# Editing a minibinder against a bacterial ChrR-like cupin

The starting design is a 65-residue minibinder that lies against a bacterial ChrR-like cupin domain-containing protein, touching it with a strand and a loop.

Target sequence: MTATYRYLPDLHQEAAVQPDGILSRVLHNEGGVRTVIFAFDAGQELTEHTASRPATLQVLSGAGTLRLGPDTLEARPGTWAYMPAGLVHAIRAESPLTLLLTLLPKETPA

Starting binder: MELLRELSIRKPDGKFLVVATYRENGKYIIFVYEADKASFNPDVDEIDEETAEKLRRKSEEVLRR

Co-folded model of the target and the binder:
């Protein structure tokens, strides 16, 4: 694959909040990087889970709660987090919530 | 086949209707099934044929009612 870029002028156009729902959509999955946009209706939750890859999470709009390991933290526009592989996390939307998750390449085993 | 998007809609009984769209060999395949909770497994971005067959059977059950 020759080097090509991915360009999305407005991430808010890539996913819309669905009544009583959680929508996820893969925007990019190349080069060891997988980018997924999420749209939560108010009250929706992704319960505790882990990933085998490290990831960043960026809140684009709305408000909610992040659980990162033992900590409960605020999610609001501009919130950014790095989650190492294996970190237990959960997300609850208090209002309609849109966020971007980027899964990074797996760490090389030591 | 590769997962492209997933929509989980909460039903009145507390279960979720899931609509998952996959791509395989330039074609799009949609599964519709019921699940006990909304979840996203970041480690699963592709499924094998056995799993795809299970989702197809679940979809048929949902569509039949």
């Amino acid at each position: 694959m020759t080097a090509t870029y991915r360009y999305l002028p407005d991430l808010h156009q890539e996913a819309a909040v669905q009544p009583d729902g959680i929508l996820s959509r893969v925007l990019h999955n190349e080069g060891g990087v997988r980018t997924v946009i999420f749209a939560f209706d108010a009250g929706q939750e992704l319960t505790e889970h882990t990933a085998s890859r490290p990831a960043t999470l960026q809140v684009l709009s709305g408000a909610g709660t992040l659980r990162l390991g033992p900590d409960t933290l605020e999610a609001r526009p501009g919130t950014w987090a790095y989650m190492p592989a294996g970190l237990v996390h959960a997300i609850r939307a208090e209002s309609p919530l849109t966020l971007l998750l980027t899964l990074l390449p797996k760490e090389t085993p030591a | 086949m590769e997962l492209l998007r997933e929509l989980s809609i909460r039903k009145p009984d507390g279960k979720f209707l899931v609509v998952a769209t996959y791509r395989e060999n330039g074609k799009y395949i949609i599964f519709v099934y019921e699940a006990d909770k909304a979840s996203f497994n970041p480690d699963v971005d592709e499924i094998d044929e056995e799993t795809a067959e299970k989702l197809r059977r679940k979809s048929e059950e949902v569509l039949r009612r």

In the binder's first strand, L4, E6, S8 and R10 form backbone hydrogen bonds with target V26, S24, I22 and D20, respectively. In the binder's loop, F40 rests among target V36, F38 and L46, and P42 meets target R34, H49, A51 and L103. Binder D43 and D45 add hydrogen bonds to target S52 and N29.

All structures and binding outcomes here are computed, not measured. Each candidate is compared with the parent, the best design so far, and its edits are kept only if it improves on that parent.

## E6W+I9F

Does E6W+I9F enhance binding to the target? No, it is predicted to reduce binding.

In the first strand, binder W6 keeps the backbone bond to target S24 and reaches target I22 and L46, while F9 leans on target Q18, which I9 only grazed. Binder A38 gains a backbone bond to target T47, but binder F40 loses target V36 and binder P42 loses target H49. The added bulk may disturb the loop.

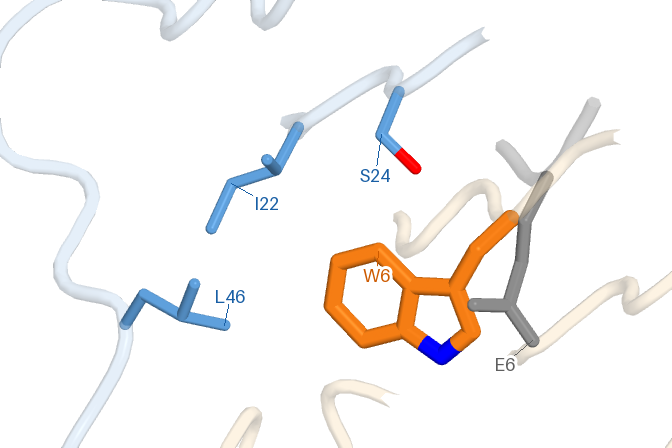
Binder edit E6W with target I22, S24 and L46, showing the old side chain in gray, the new one in orange and target residues in blue. Throughout, dashed lines are the polar contacts of just the one model drawn; the discussion ignores those that don't recur across predictions.

## L7D+S39D

What is the expected effect of L7D+S39D? It is expected to diminish binding.

Binder L7 lies against target Q18 and L23, whereas aspartate hardly reaches them. Binder loop position 39 only brushes target L46 either way. Replacing a nonpolar contact with a short, charged group is a plausible cost, though the edits are not separated.

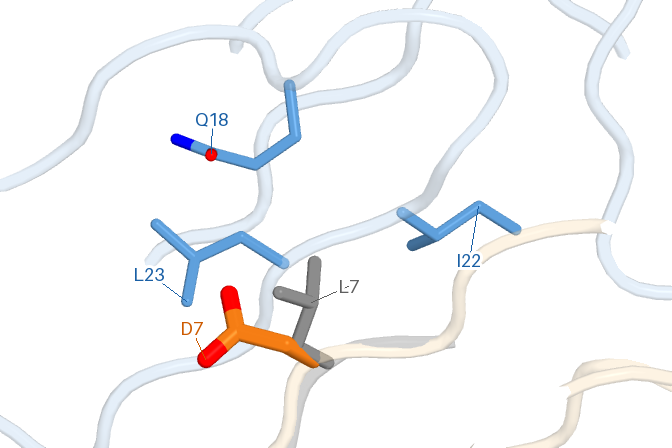
Binder edit L7D with target Q18, I22 and L23.

## R5Q

Suppose R5Q were present. Would this be a poorer binder? No, it is predicted to be a better one, and it becomes the parent.

Both side chains rest against target R25 from the first strand. Neutral glutamine may keep that contact while avoiding repulsion between two arginines. Binder F40 also trades target V36 for L101.

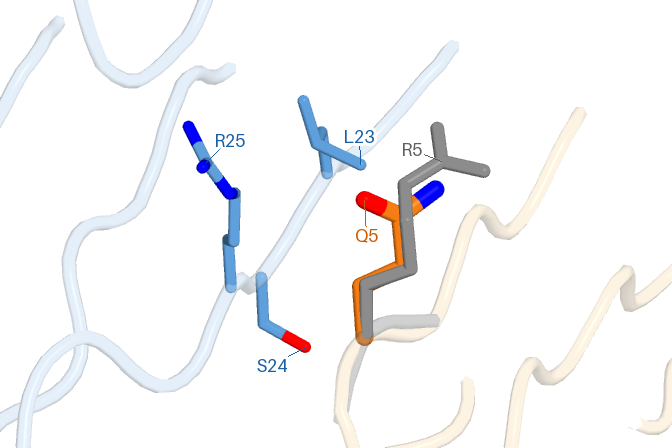
Binder edit R5Q with target L23, S24 and R25.

## F16W

Does F16W enhance binding? No, predicted binding is essentially unaltered.

On the binder's second strand, F16 skims target Q44, while the larger tryptophan settles against target I22. This extra nonpolar contact brings no evident benefit.

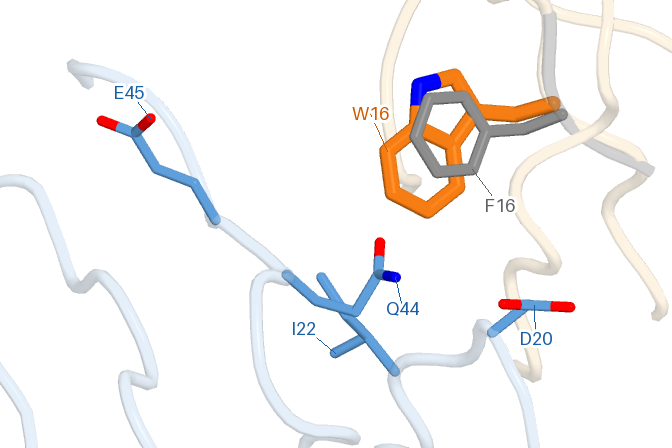
Binder edit F16W with target D20, I22, Q44 and E45.

## N41G

What should N41G do to binding? It is expected to have almost no effect.

Binder N41 only grazes target R34, and glycine has no lasting contact. Nearby, binder F40 exchanges target F38 and L101 for H49, which binder P42 loses, and binder D45 gains a salt bridge to target R53. These shifts in the loop may cancel out.

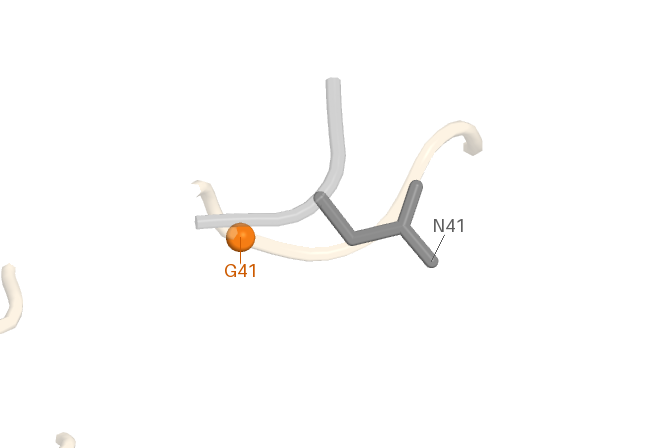
Binder edit N41G, with no target residue close enough to draw.

## F40L+D45E

Would F40L+D45E make a poorer binder? Yes, it is predicted to.

Binder L40 keeps target F38 and L46 but swaps L101 for I22. Binder E45 retains its hydrogen bond to target N29 and adds a salt bridge to target R34. Meanwhile, binder P42 moves from target H49 and A51 to F38 and L101. The salt bridge apparently cannot offset the lost ring or the shifted loop.

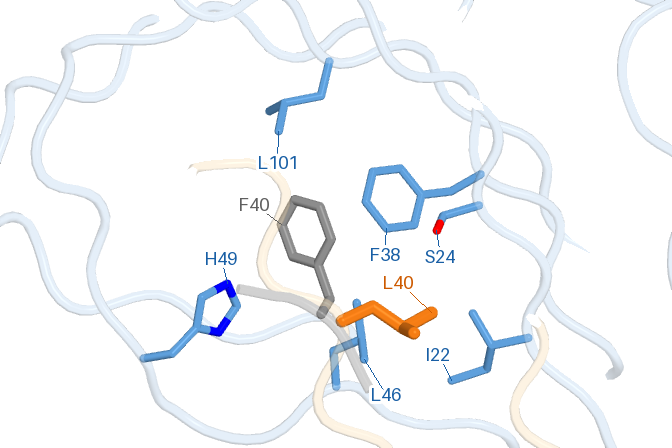
Binder edit F40L with target I22, F38, L46 and L101.

## F40Y+N41R

Does F40Y+N41R enhance binding? No, it reduces modelled binding.

Binder Y40 leaves target L101, reaches target H49 and H89, and hydrogen-bonds to the latter. Binder R41 finds no stable partner. Further along the loop, P42, D43 and D45 lose their packing against target A51, S52 and R34, respectively. Those losses may outweigh the new contacts.

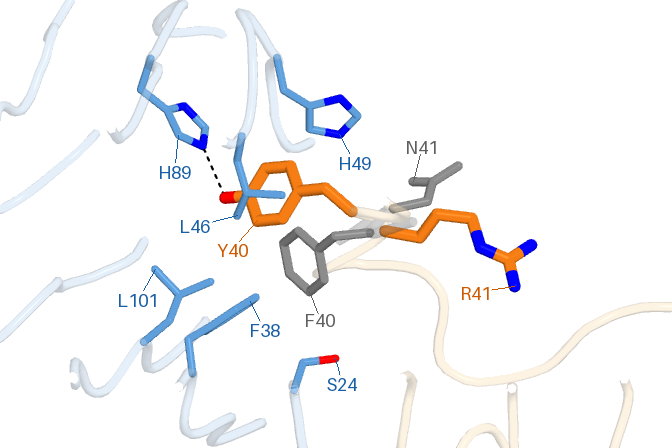
Binder edits F40Y+N41R with target F38, L46, H49 and H89.

## F40Y+S59T

What is the expected effect of F40Y+S59T? It is expected to enhance binding, and both edits join R5Q in the parent.

Binder Y40 keeps target F38 and L46 and exchanges L101 for H49 and H89, with a hydrogen bond to H89 and a backbone hydrogen bond to H49. A ring tipped with a hydroxyl seems suited to this partly nonpolar, partly polar pocket. Binder position 59, in the helix, has no steady contact before or after, so tyrosine is the likelier contributor, although neither edit is tested alone.

This time the rest of the loop keeps its contacts. That suggests N41R burdens the previous candidate, perhaps by placing positive charge near target R34.

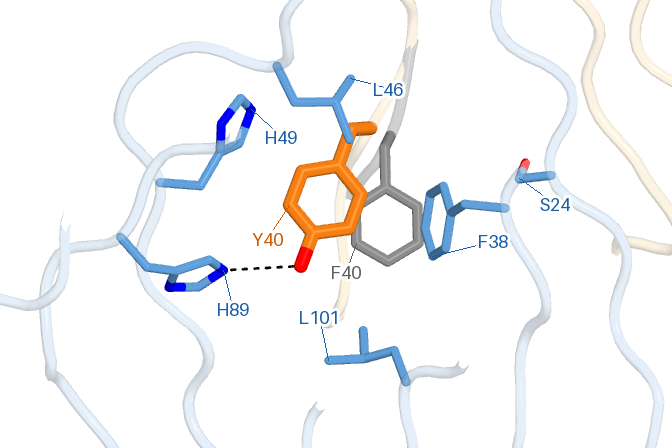
Binder edit F40Y with target F38, L46, H49 and H89.

## Q5R+L7F

Suppose Q5R+L7F were present. Would the binder be poorer? Yes, it is predicted to be far poorer.

Both strand residues touch more of the target: binder R5 adds target L23, and binder F7 adds target G21 and I22. However, arginine again sits beside target R25, undoing an earlier gain, and the ring may crowd the paired strands. Each edit's share of the loss is unknown.

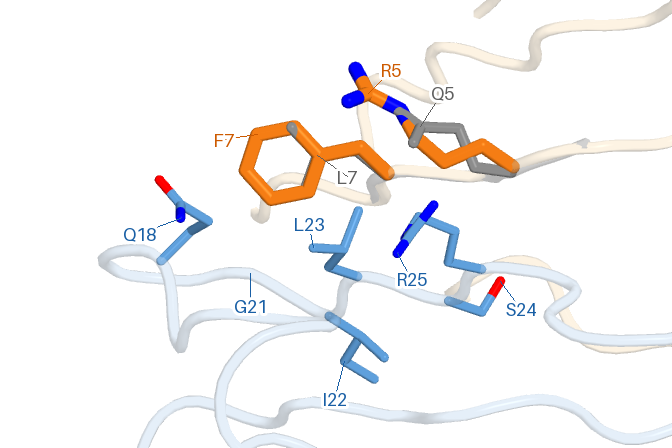
Binder edits Q5R+L7F with target Q18, G21, I22, L23 and R25.

## V19I

Does V19I enhance binding? No, computed binding stays about the same.

Neither side chain at this position in the binder's second strand steadily touches the target, which fits the neutral result.

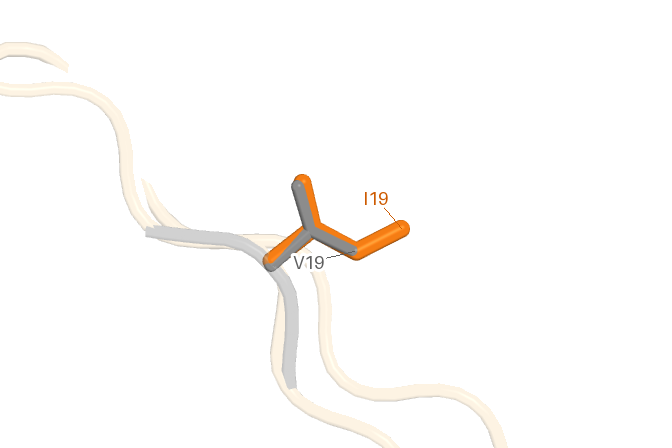
Binder edit V19I, with no target residue near enough to show.

## Q5E+E6W

What should Q5E+E6W do to binding? It is expected to diminish it greatly.

Binder E5 gains a salt bridge to target R25 and contact with target L23. Binder W6 again reaches target I22 and L46, and binder A38 bonds to the backbone of target T47. Yet binder Y40 loses its packing with target H49 and its hydrogen bond to target H89, which may matter more than these additions.

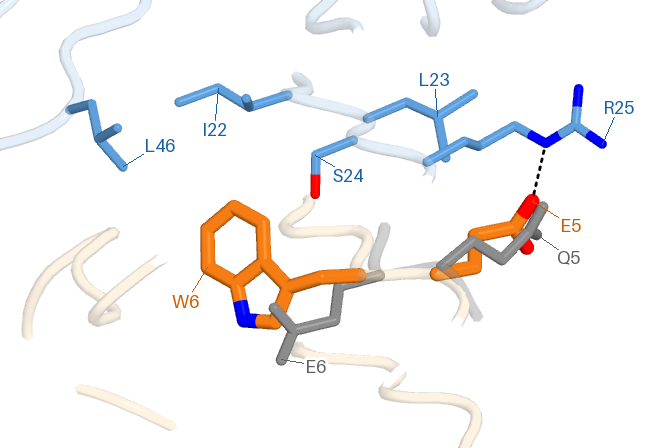
Binder edits Q5E+E6W with target I22, L23, R25 and L46.

## I30T

Would I30T make a poorer binder? No, it is predicted to be about as good as before.

Threonine is smaller and more polar, but this site on the binder's third strand has no lasting target contact with either residue.

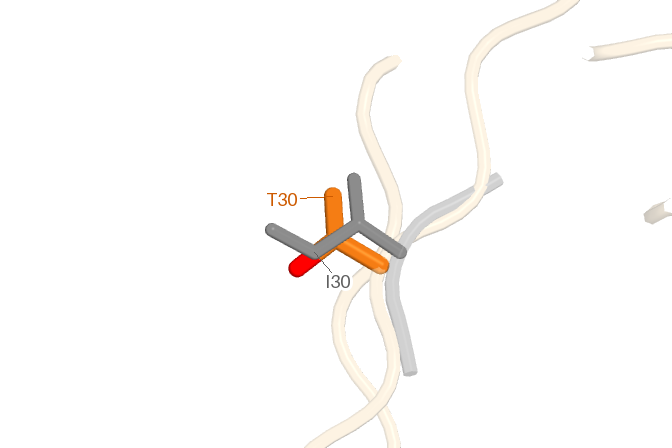
Binder edit I30T, with no target residue close enough to draw.

## E6W

Does E6W alone enhance binding? No, it sharply reduces predicted binding.

Binder W6 keeps the backbone bond to target S24 and adds target I22 and L46. Binder Q5 gains target L23, and binder A38 gains hydrogen bonding to target T47. However, binder Y40 no longer nestles against target L46 and H49 or hydrogen-bonds to target H89. Tryptophan appears to compete with the loop for space, which could also help explain both earlier candidates containing it.

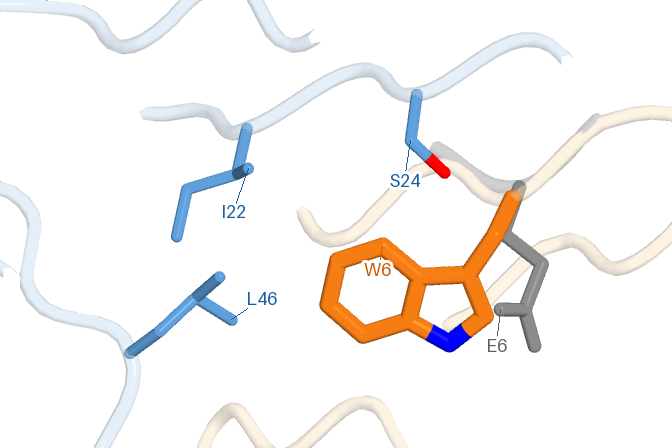
Binder edit E6W with target I22, S24 and L46.

## I9K+Y40W

What is the expected effect of I9K+Y40W? It is expected to weaken binding greatly.

Binder K9, like I9, only skims target P19, D20 and G21. Binder W40 keeps target F38 and L46 but takes up V36 and L101 in place of both histidines. Losing the tyrosine's hydrogen bonds is a likely cost, though the lysine may contribute.

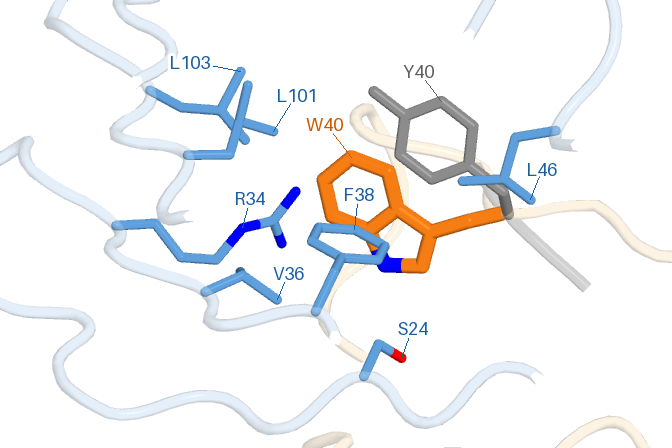
Binder edit Y40W with target V36, F38, L46 and L101.

## E6D

Suppose E6D were present. Would the binder be poorer? Yes, the prediction is a poorer one.

Aspartate preserves the charge and the backbone bond to target S24, yet binder Y40 loses its hydrogen bonds to target H49 and H89. Glutamate's extra length may help support the loop, but the contacts do not show how.

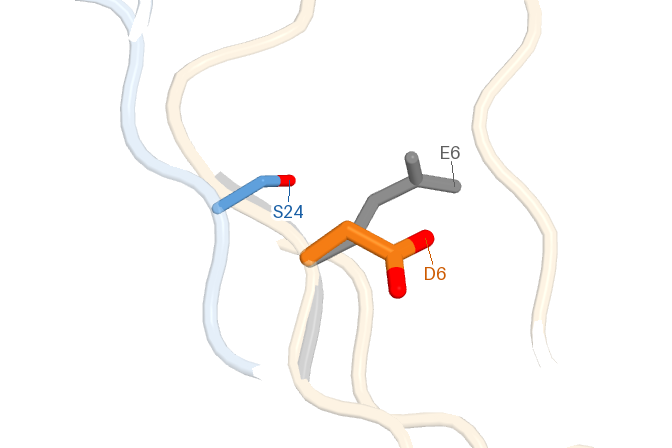
Binder edit E6D with target S24.

## I9F+Y40L

Does I9F+Y40L enhance binding? No, modelled binding falls steeply.

Binder F9 gains a firmer contact with target Q18. Binder L40 touches target I22, F38 and L46 but neither histidine, and binder P42 shifts from target A51 to F38 and L101. Leucine lacks the reach and hydroxyl of tyrosine, which probably accounts for part of the loss.

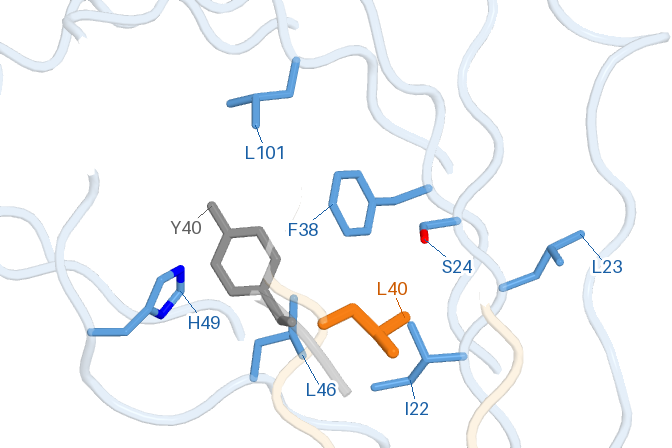
Binder edit Y40L with target I22, F38, L46 and H49.

## A38K

What should A38K do to binding? It is expected to diminish it greatly.

In the binder's loop, A38 lightly brushes target I22, E45 and L46. Lysine presses against target I22 and L46, while binder Y40 loses its packing with target H49 and its hydrogen bond to target H89. A long, charged side chain seems ill suited to this nonpolar patch and may displace the loop.

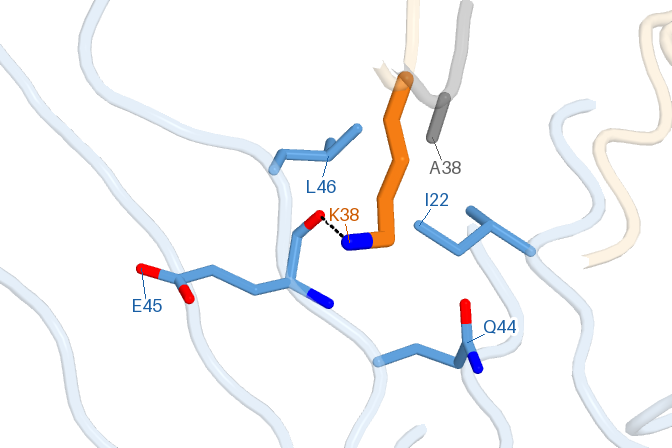
Binder edit A38K with target I22, Q44, E45 and L46.

## E6Y+Y40T

Would E6Y+Y40T make a poorer binder? Yes, it is predicted to make a much poorer one.

Binder Y6 simply keeps the backbone bond to target S24. Binder T40 retains target F38 and L46 and gains a backbone hydrogen bond to target S24, but loses both histidines. Binder P42 loses target A51 and L103, although binder D45 gains a salt bridge to target R53. Threonine is probably too small for the pocket, but its effect is not separated from that of E6Y.

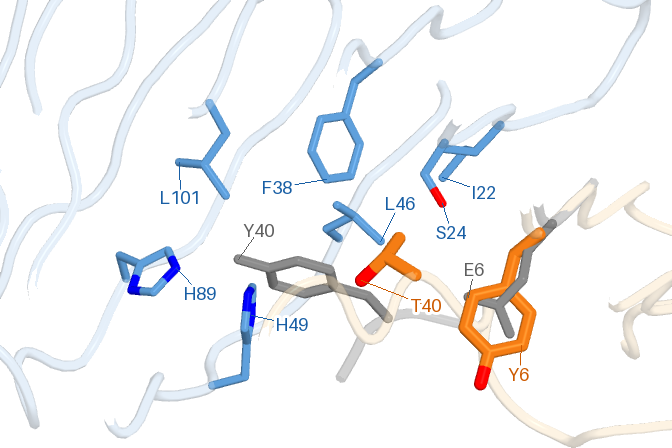
Binder edits E6Y+Y40T with target S24, F38, L46, H49 and H89.

## R5Q+F40Y+S59T

The best design overall carries R5Q+F40Y+S59T. It is predicted to bind far better than the starting design, and its interface is modelled with confidence.

Final binder: MELLQELSIRKPDGKFLVVATYRENGKYIIFVYEADKASYNPDVDEIDEETAEKLRRKTEEVLRR

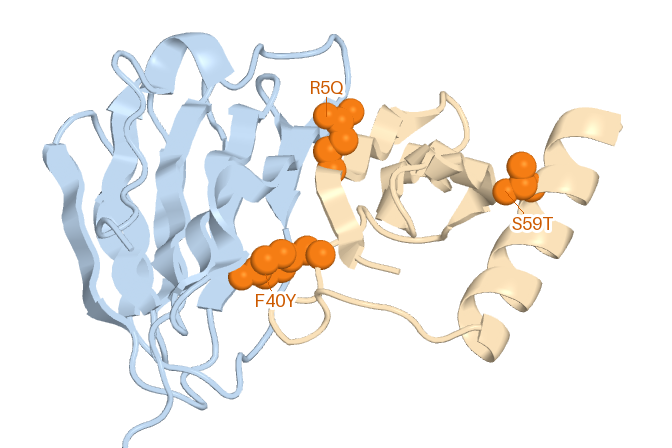
The final complex, with the target in pale blue, the binder in pale orange and the side chains of R5Q+F40Y+S59T as orange spheres.

## What does this target want from a binder?

The predictions favor a binder strand whose positions 4, 6, 8 and 10 pair with the target's backbone from V26 to D20. Along it, they favor neutral glutamine over arginine at position 5 beside target R25, glutamate at 6, and leucine at 7 against target Q18 and L23.

In the binder's loop, they favor a small alanine at 38 and tyrosine at 40, with its ring against target F38, L46 and H49 and a hydrogen bond to target H89. Binder P42 supplies a compact nonpolar contact with target A51 and L103, and both it and binder V44 form backbone hydrogen bonds to target R34. Binder D43 and D45 provide polar partners for target S52 and N29.

The predictions disfavor tryptophan or aspartate at binder position 6 and lysine at 38. On the less direct evidence of paired edits, they also disfavor aspartate or phenylalanine at 7, arginine at 41, and leucine, threonine or tryptophan at 40. The single edits at binder positions 16, 19 and 30 make little difference, and added contacts are best avoided when they unseat the tyrosine from its pocket.